The starting design was an 85-residue minibinder against a bacterial PIN-family toxin from a toxin-antitoxin system. Structures and outcomes alike were computed, with no laboratory measurement.

Target sequence: MRIILDSNVWLAVLTTDGFCRRLWKKVRHNCTICSSSDILNEIEEKLQLKFGFSSRHARLLALFVEQQTHLVKVVYSVRVCRDPDDDHILAAAFDGECLHLITGDADLLALKKFENVSIVTPREFFELVSHI

Starting binder sequence: NLEEEIERLIKEANEKADEAIDHLEEEAKESGKISEEQTQLIELLKDFGKDVNEVLEKIPDLKIALKIAKKIFNIIDLMYDDLFN

Co-folded model of the target and the binder:
């Protein structure tokens, strides 16, 4: 099963021993977790701006995330969301052939589905995979 | 006690970082090669291990020091879990 995590879900996986980290541990061997250059750049930027990591540490953490994922080359054009970074996540999910986009973003969740991509919270996805 | 909690986090972070580095270095020795990914992980573990060891010295506000120590510990713990789980 191919899935994609938004940047904020990755930040929670990286920095907090919480629900997102438990989800990642549950699915990382059974799912292909996709990423894109835009998602990785957003993670790197947020680690510096929100968490105060050095540019070197933020770069190394983004490379760690890349190592955990299948990097998708994004070519699909999307103009659906108010935030263009949210459009990039939808485009990556589509080009990655992902079944699920895992996010806490209300604008993305309000779509419920984009093409064949189901848009769910980390908790909803955890419940979905608990029957596997 | 905040200082005791920070010292516990430092100790646990060092134990996990050292074990992870030893594992990566042993794999490289056995294979005769080290990958770019292994090198990057060792660099990250060493850098964050150094940062966590210096938290009490460099950060006088213990509430801020605890926040930083927790974040560094959680990053080291994630990499440990990646290697062993």

The binder lay on a mostly helical surface of the target. Its second helix ran along target Arg56, His57, Leu60, Leu61, Phe64 and Gln67. Its third helix covered the target's Val13 to Thr16, Trp24, Phe51 and Phe53, and formed salt bridges with target Arg21, Lys25 and Arg28. All mutations were in the binder, and each design was built on and compared with the best design so far.

## Design 1: position 48

Mutation p.Phe48Val replaced a ring that rested on target Phe53, His57 and Leu61. The predicted hold on the target was looser. No reliable pose emerged, but valine was probably too short to fill the ring's place.

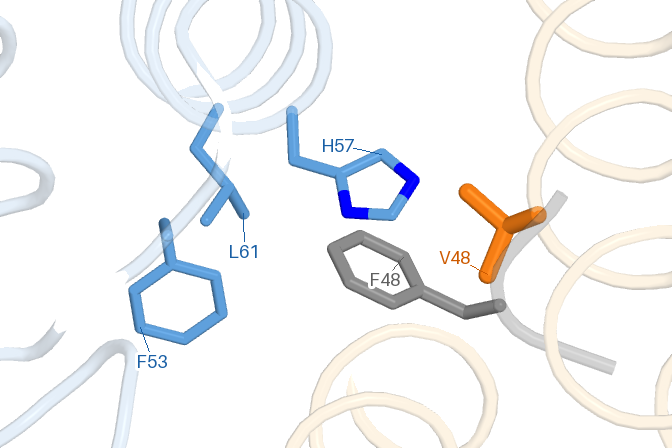
Mutation p.Phe48Val near target Phe53, His57 and Leu61, with the old side chain gray, the new one orange and target residues blue. The close-ups each come from a single predicted structure, whose polar contacts are dashed; a bond that most other predictions lack is treated as absent in the text.

## Design 2: positions 77 and 78

In p.Asp77Leu/p.Leu78Val, the aspartate had paired with target Arg21, and the leucine had touched target Val13, Leu14, Arg21, Trp24 and Phe64. The variant was modelled as a severely compromised binder. Its placement was uncertain. Losing the salt bridge may have mattered, although this design alone could not separate the mutations.

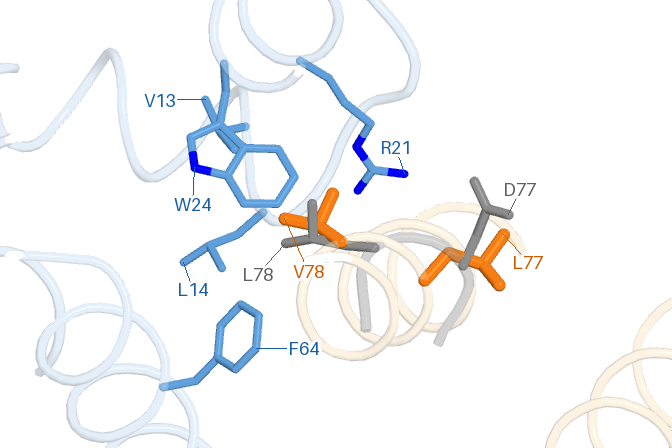
Mutations p.Asp77Leu/p.Leu78Val, laid onto the earlier pose, near target Leu14, Arg21, Trp24 and Phe64.

## Design 3: position 78

Mutation p.Leu78Ala shortened the same leucine, which lay against target Val13, Leu14, Arg21, Trp24 and Phe64. The expected effect on affinity was strongly detrimental. The complex could not be modelled with confidence; a lone methyl group probably left this largely nonpolar pocket underfilled.

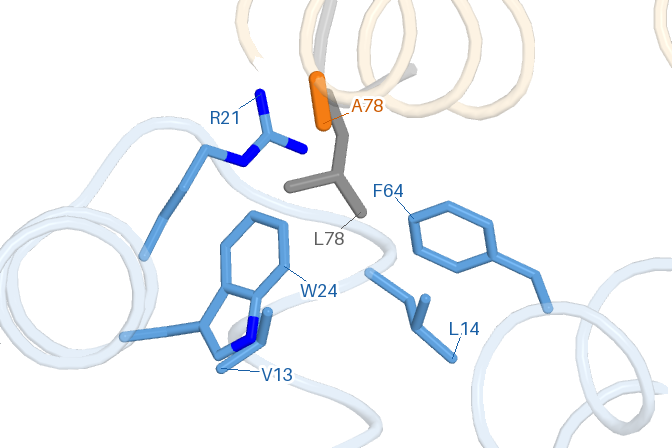
Mutation p.Leu78Ala near target Val13, Leu14, Arg21, Trp24 and Phe64.

## Design 4: position 44

Mutation p.Leu44Gly removed a second-helix side chain that met target Leu60 and Leu61. The computed hold became much looser, with no dependable pose. Glycine likely cost both hydrophobic contact and helix stability.

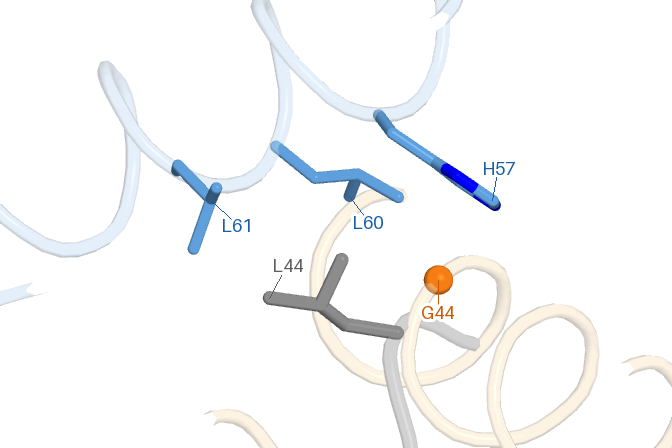
Mutation p.Leu44Gly near target His57, Leu60 and Leu61.

## Design 5: positions 40 and 74

Before p.Gln40His/p.Asn74Asp, the glutamine had hydrogen-bonded to target Gln67. The asparagine had touched target Thr15 and Thr16, bonding to the Thr15 backbone and, through its own backbone, to target Arg21. The variant was predicted to be a much poorer binder and had no clear placement. Aspartate lacks asparagine's side-chain hydrogen-bond donor, a plausible cause, but the histidine could also have contributed.

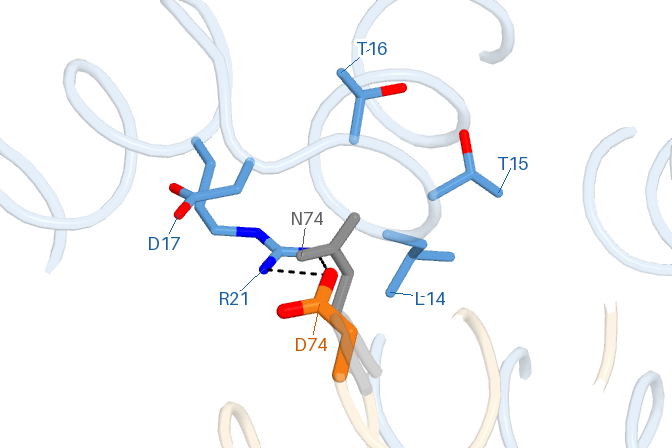
Mutation p.Asn74Asp near target Thr15, Thr16, Asp17 and Arg21.

## Design 6: position 52

Mutation p.Val52Ile enlarged a second-helix residue with no consistent target contact. No effect on affinity was expected. Isoleucine also stayed clear of the target, which probably explained the tolerance, although binder Asp77 now lay near the like-charged target Asp17. Valine was retained.

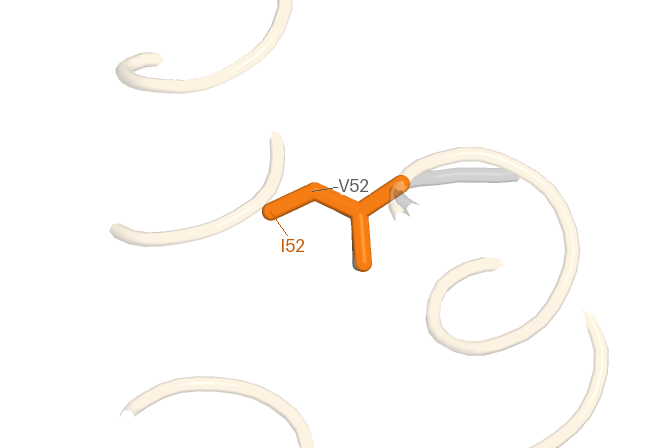
Mutation p.Val52Ile, with no target residue close enough to be drawn.

## Design 7: position 78

Mutation p.Leu78Val, this time alone, replaced the leucine lying among target Val13, Leu14, Arg21, Trp24 and Phe64. The predicted hold was much tighter, and the mutation was carried forward.

Valine kept only target Leu14, Arg21 and Trp24. Elsewhere, binder Asp47 gained a hydrogen bond to target His57, and the backbone of binder Asn85 gained one to target Arg28. An intermediate side chain may have let the helices settle while still filling the pocket better than alanine. The result also implicated p.Asp77Leu in the decline of design 2.

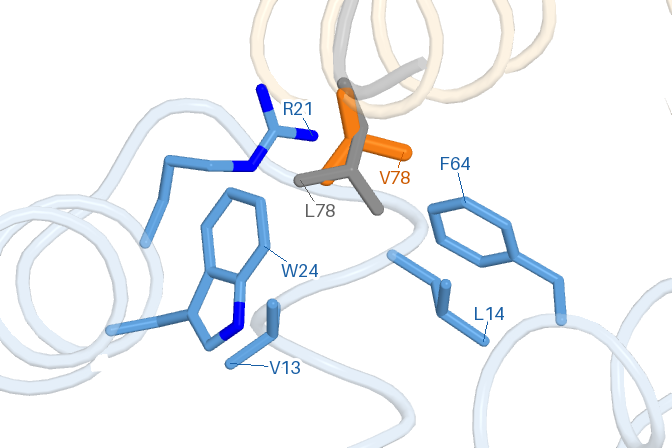
Mutation p.Leu78Val near target Val13, Leu14, Arg21, Trp24 and Phe64.

## Design 8: position 41

Mutation p.Leu41Tyr changed a second-helix leucine that leaned on target Phe64. In the prediction, the variant behaved as a compromised binder. Tyrosine still touched Phe64, so the contacts did not explain the loss.

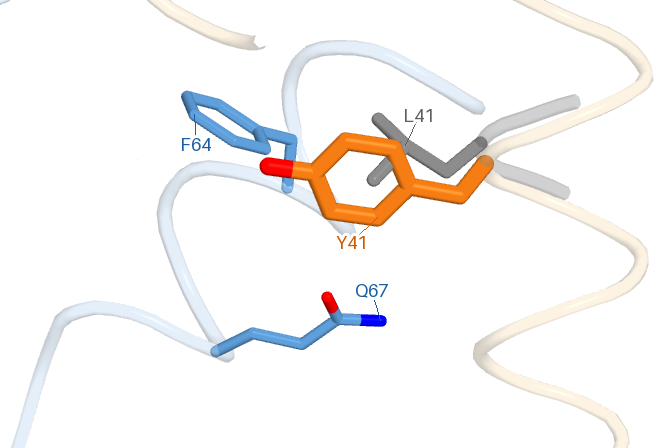
Mutation p.Leu41Tyr near target Phe64 and Gln67.

## Design 9: position 82

Mutation p.Asp82Ser replaced an aspartate that paired with target Arg28 and touched target Phe64. The expected effect on affinity was beneficial, and serine was kept. It retained Phe64, reached target Trp24 and bonded to Arg28 through its backbone. A small neutral residue may have suited these aromatic neighbours well enough to outweigh the lost salt bridge.

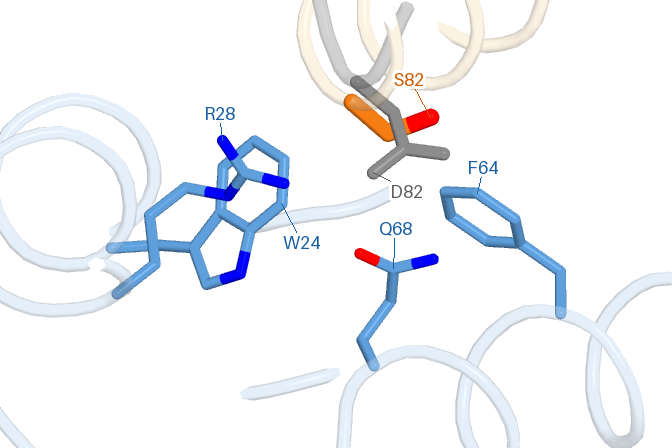
Mutation p.Asp82Ser near target Trp24, Arg28, Phe64 and Gln68.

## Design 10: position 47

Mutation p.Asp47Glu lengthened an acid that formed a salt bridge with target Arg56 and a hydrogen bond with target His57. The modelled hold was neither tighter nor looser. Glutamate preserved both interactions, with small packing shifts elsewhere, suggesting that either length would serve. Aspartate stayed.

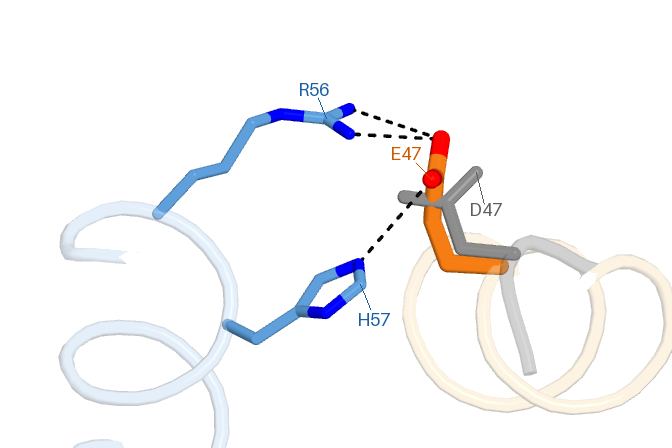
Mutation p.Asp47Glu near target Arg56 and His57.

## Design 11: position 37

Mutation p.Glu37Pro altered a residue early in the second helix that touched target Gln67. The variant was predicted to bind about as well as the best design so far, and was not adopted. Proline maintained the contact, and was perhaps tolerated because it disrupts little near the start of a helix.

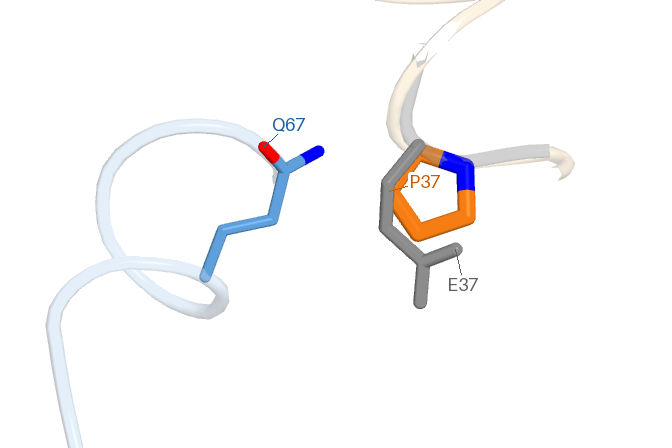
Mutation p.Glu37Pro near target Gln67.

## Design 12: position 81

Mutation p.Asp81Asn neutralized an aspartate that lay against target Trp24 and Lys25 and formed a salt bridge with the latter. The expected effect on affinity was detrimental. Asparagine touched only Lys25, apparently giving up both the charge pairing and the Trp24 contact with nothing in return.

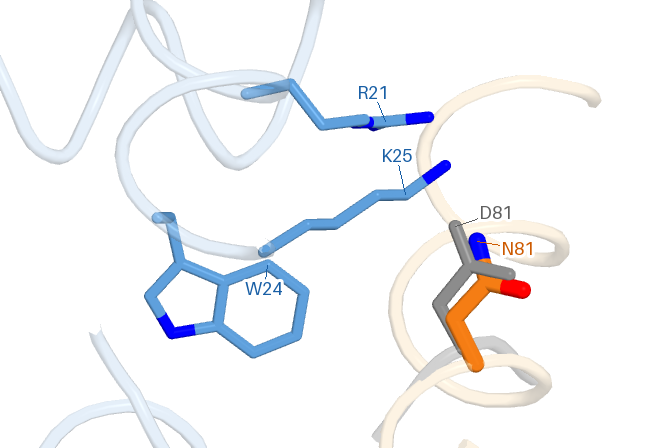
Mutation p.Asp81Asn near target Arg21, Trp24 and Lys25.

## Design 13: position 71

Mutation p.Lys71Leu replaced a lysine that, by this stage, bonded to the backbone of target Phe51 and touched target Phe53. The computed hold tightened, and the mutation was carried forward. Leucine nestled against target Thr15, Phe51 and Phe53, a patch that probably preferred a hydrophobic partner to a charged one.

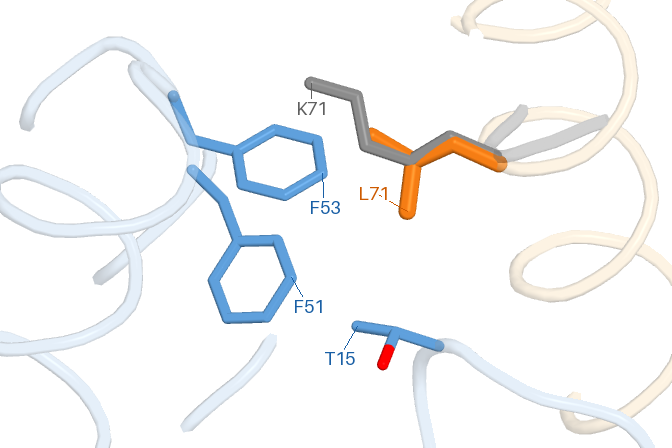
Mutation p.Lys71Leu near target Thr15, Phe51 and Phe53.

## Design 14: positions 37 and 74

In p.Glu37Asn/p.Asn74Glu, the original glutamate had touched target Gln67, and the original asparagine had sat against target Thr15 and Thr16, with hydrogen bonds to Thr15 and Arg21. The variant was modelled as a far weaker binder, without a trustworthy pose. Since position 37 had tolerated proline, suspicion fell on another acid at 74, unable to donate a side-chain hydrogen bond and near target Asp17. Neither mutation was tested alone.

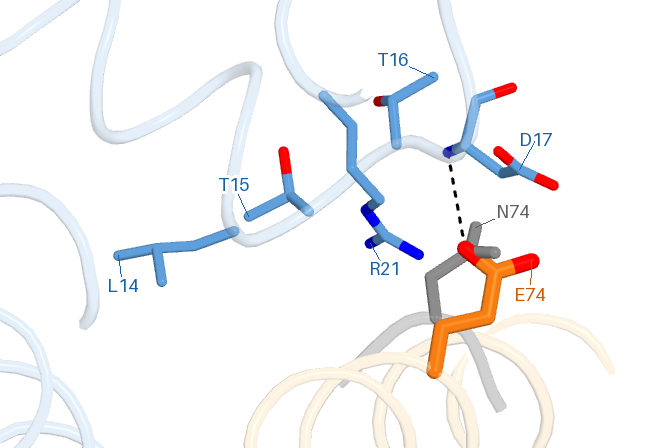
Mutation p.Asn74Glu near target Thr15, Thr16, Asp17 and Arg21.

## Design 15: position 75

Mutation p.Ile75Trp enlarged a third-helix residue tucked among target Leu14, Phe53 and Leu61. The predicted effect on affinity was strongly detrimental. No convincing arrangement was found, plausibly because the indole ring was too bulky for the space.

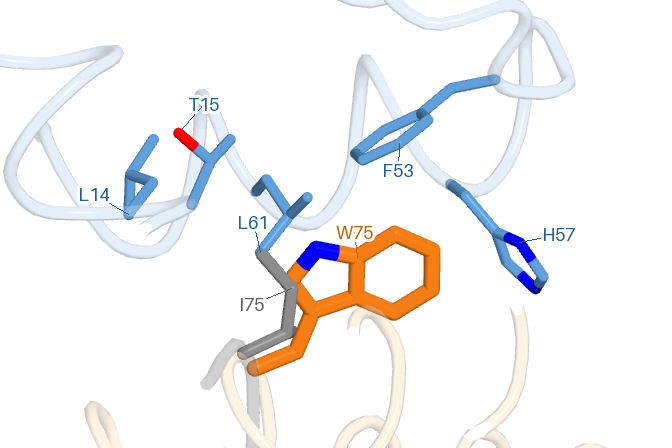
Mutation p.Ile75Trp near target Leu14, Phe53 and Leu61.

## Design 16: positions 72 and 81

Before p.Ile72Leu/p.Asp81Tyr, the isoleucine had made no lasting target contact, while the aspartate had touched target Trp24 and paired with target Lys25. The predicted hold was tighter, and both mutations were kept.

Binder Leu72 grazed target Phe53, and Tyr81 lay against target Trp24 and Lys25. Binder Ser82 lost its contacts with target Trp24 and Arg28. The tyrosine ring may have compensated for the salt bridge as asparagine could not, but neither mutation could be credited separately.

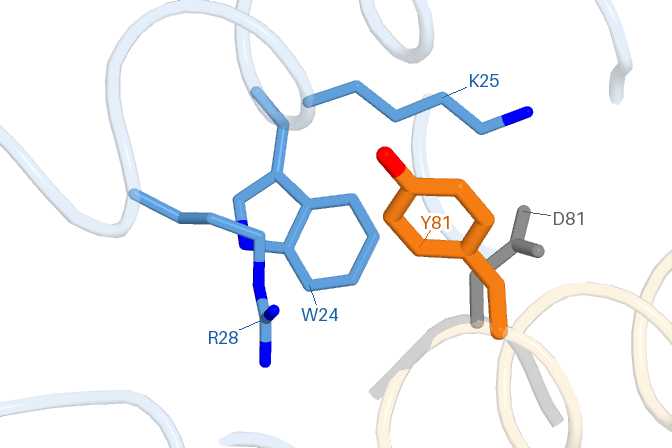
Mutation p.Asp81Tyr near target Trp24, Lys25 and Arg28.

## The resulting design

The best design overall carried p.Lys71Leu/p.Ile72Leu/p.Leu78Val/p.Asp81Tyr/p.Asp82Ser, all in the third helix. It was predicted to bind far better than the starting design, with a confidently modelled interface.

Final binder sequence: NLEEEIERLIKEANEKADEAIDHLEEEAKESGKISEEQTQLIELLKDFGKDVNEVLEKIPDLKIALKIAKLLFNIIDVMYYSLFN

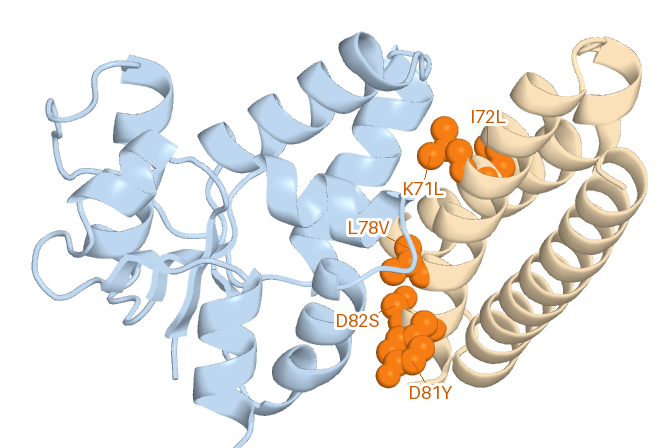
The final complex, with the target pale blue, the binder pale orange and side chains that differ from the start as orange spheres.

## What the target favored

The predictions favored a closely fitted hydrophobic core. Binder Leu44, Phe48 and Ile75 covered the surface around target Phe53, Leu60 and Leu61, and shrinking the first two or enlarging the third was disfavored. Against target Leu14 and Trp24, binder position 78 did best with valine, ahead of leucine and then alanine. Leucine was preferred to lysine at 71, beside target Phe51 and Phe53, and to tyrosine at 41, beside target Phe64.

Among polar positions, the predictions supported keeping binder Asp77 opposite target Arg21 and, less certainly, binder Asn74 at the target Thr15 backbone, avoiding acids at 74. Either acid served at binder position 47, and the substitutions tried at 37 and 52 made little difference alone. Near target Trp24, salt bridges appeared replaceable when packing made up for them: the predictions favored serine at binder position 82 and, together with Leu72, tyrosine rather than aspartate at 81, where asparagine was best avoided.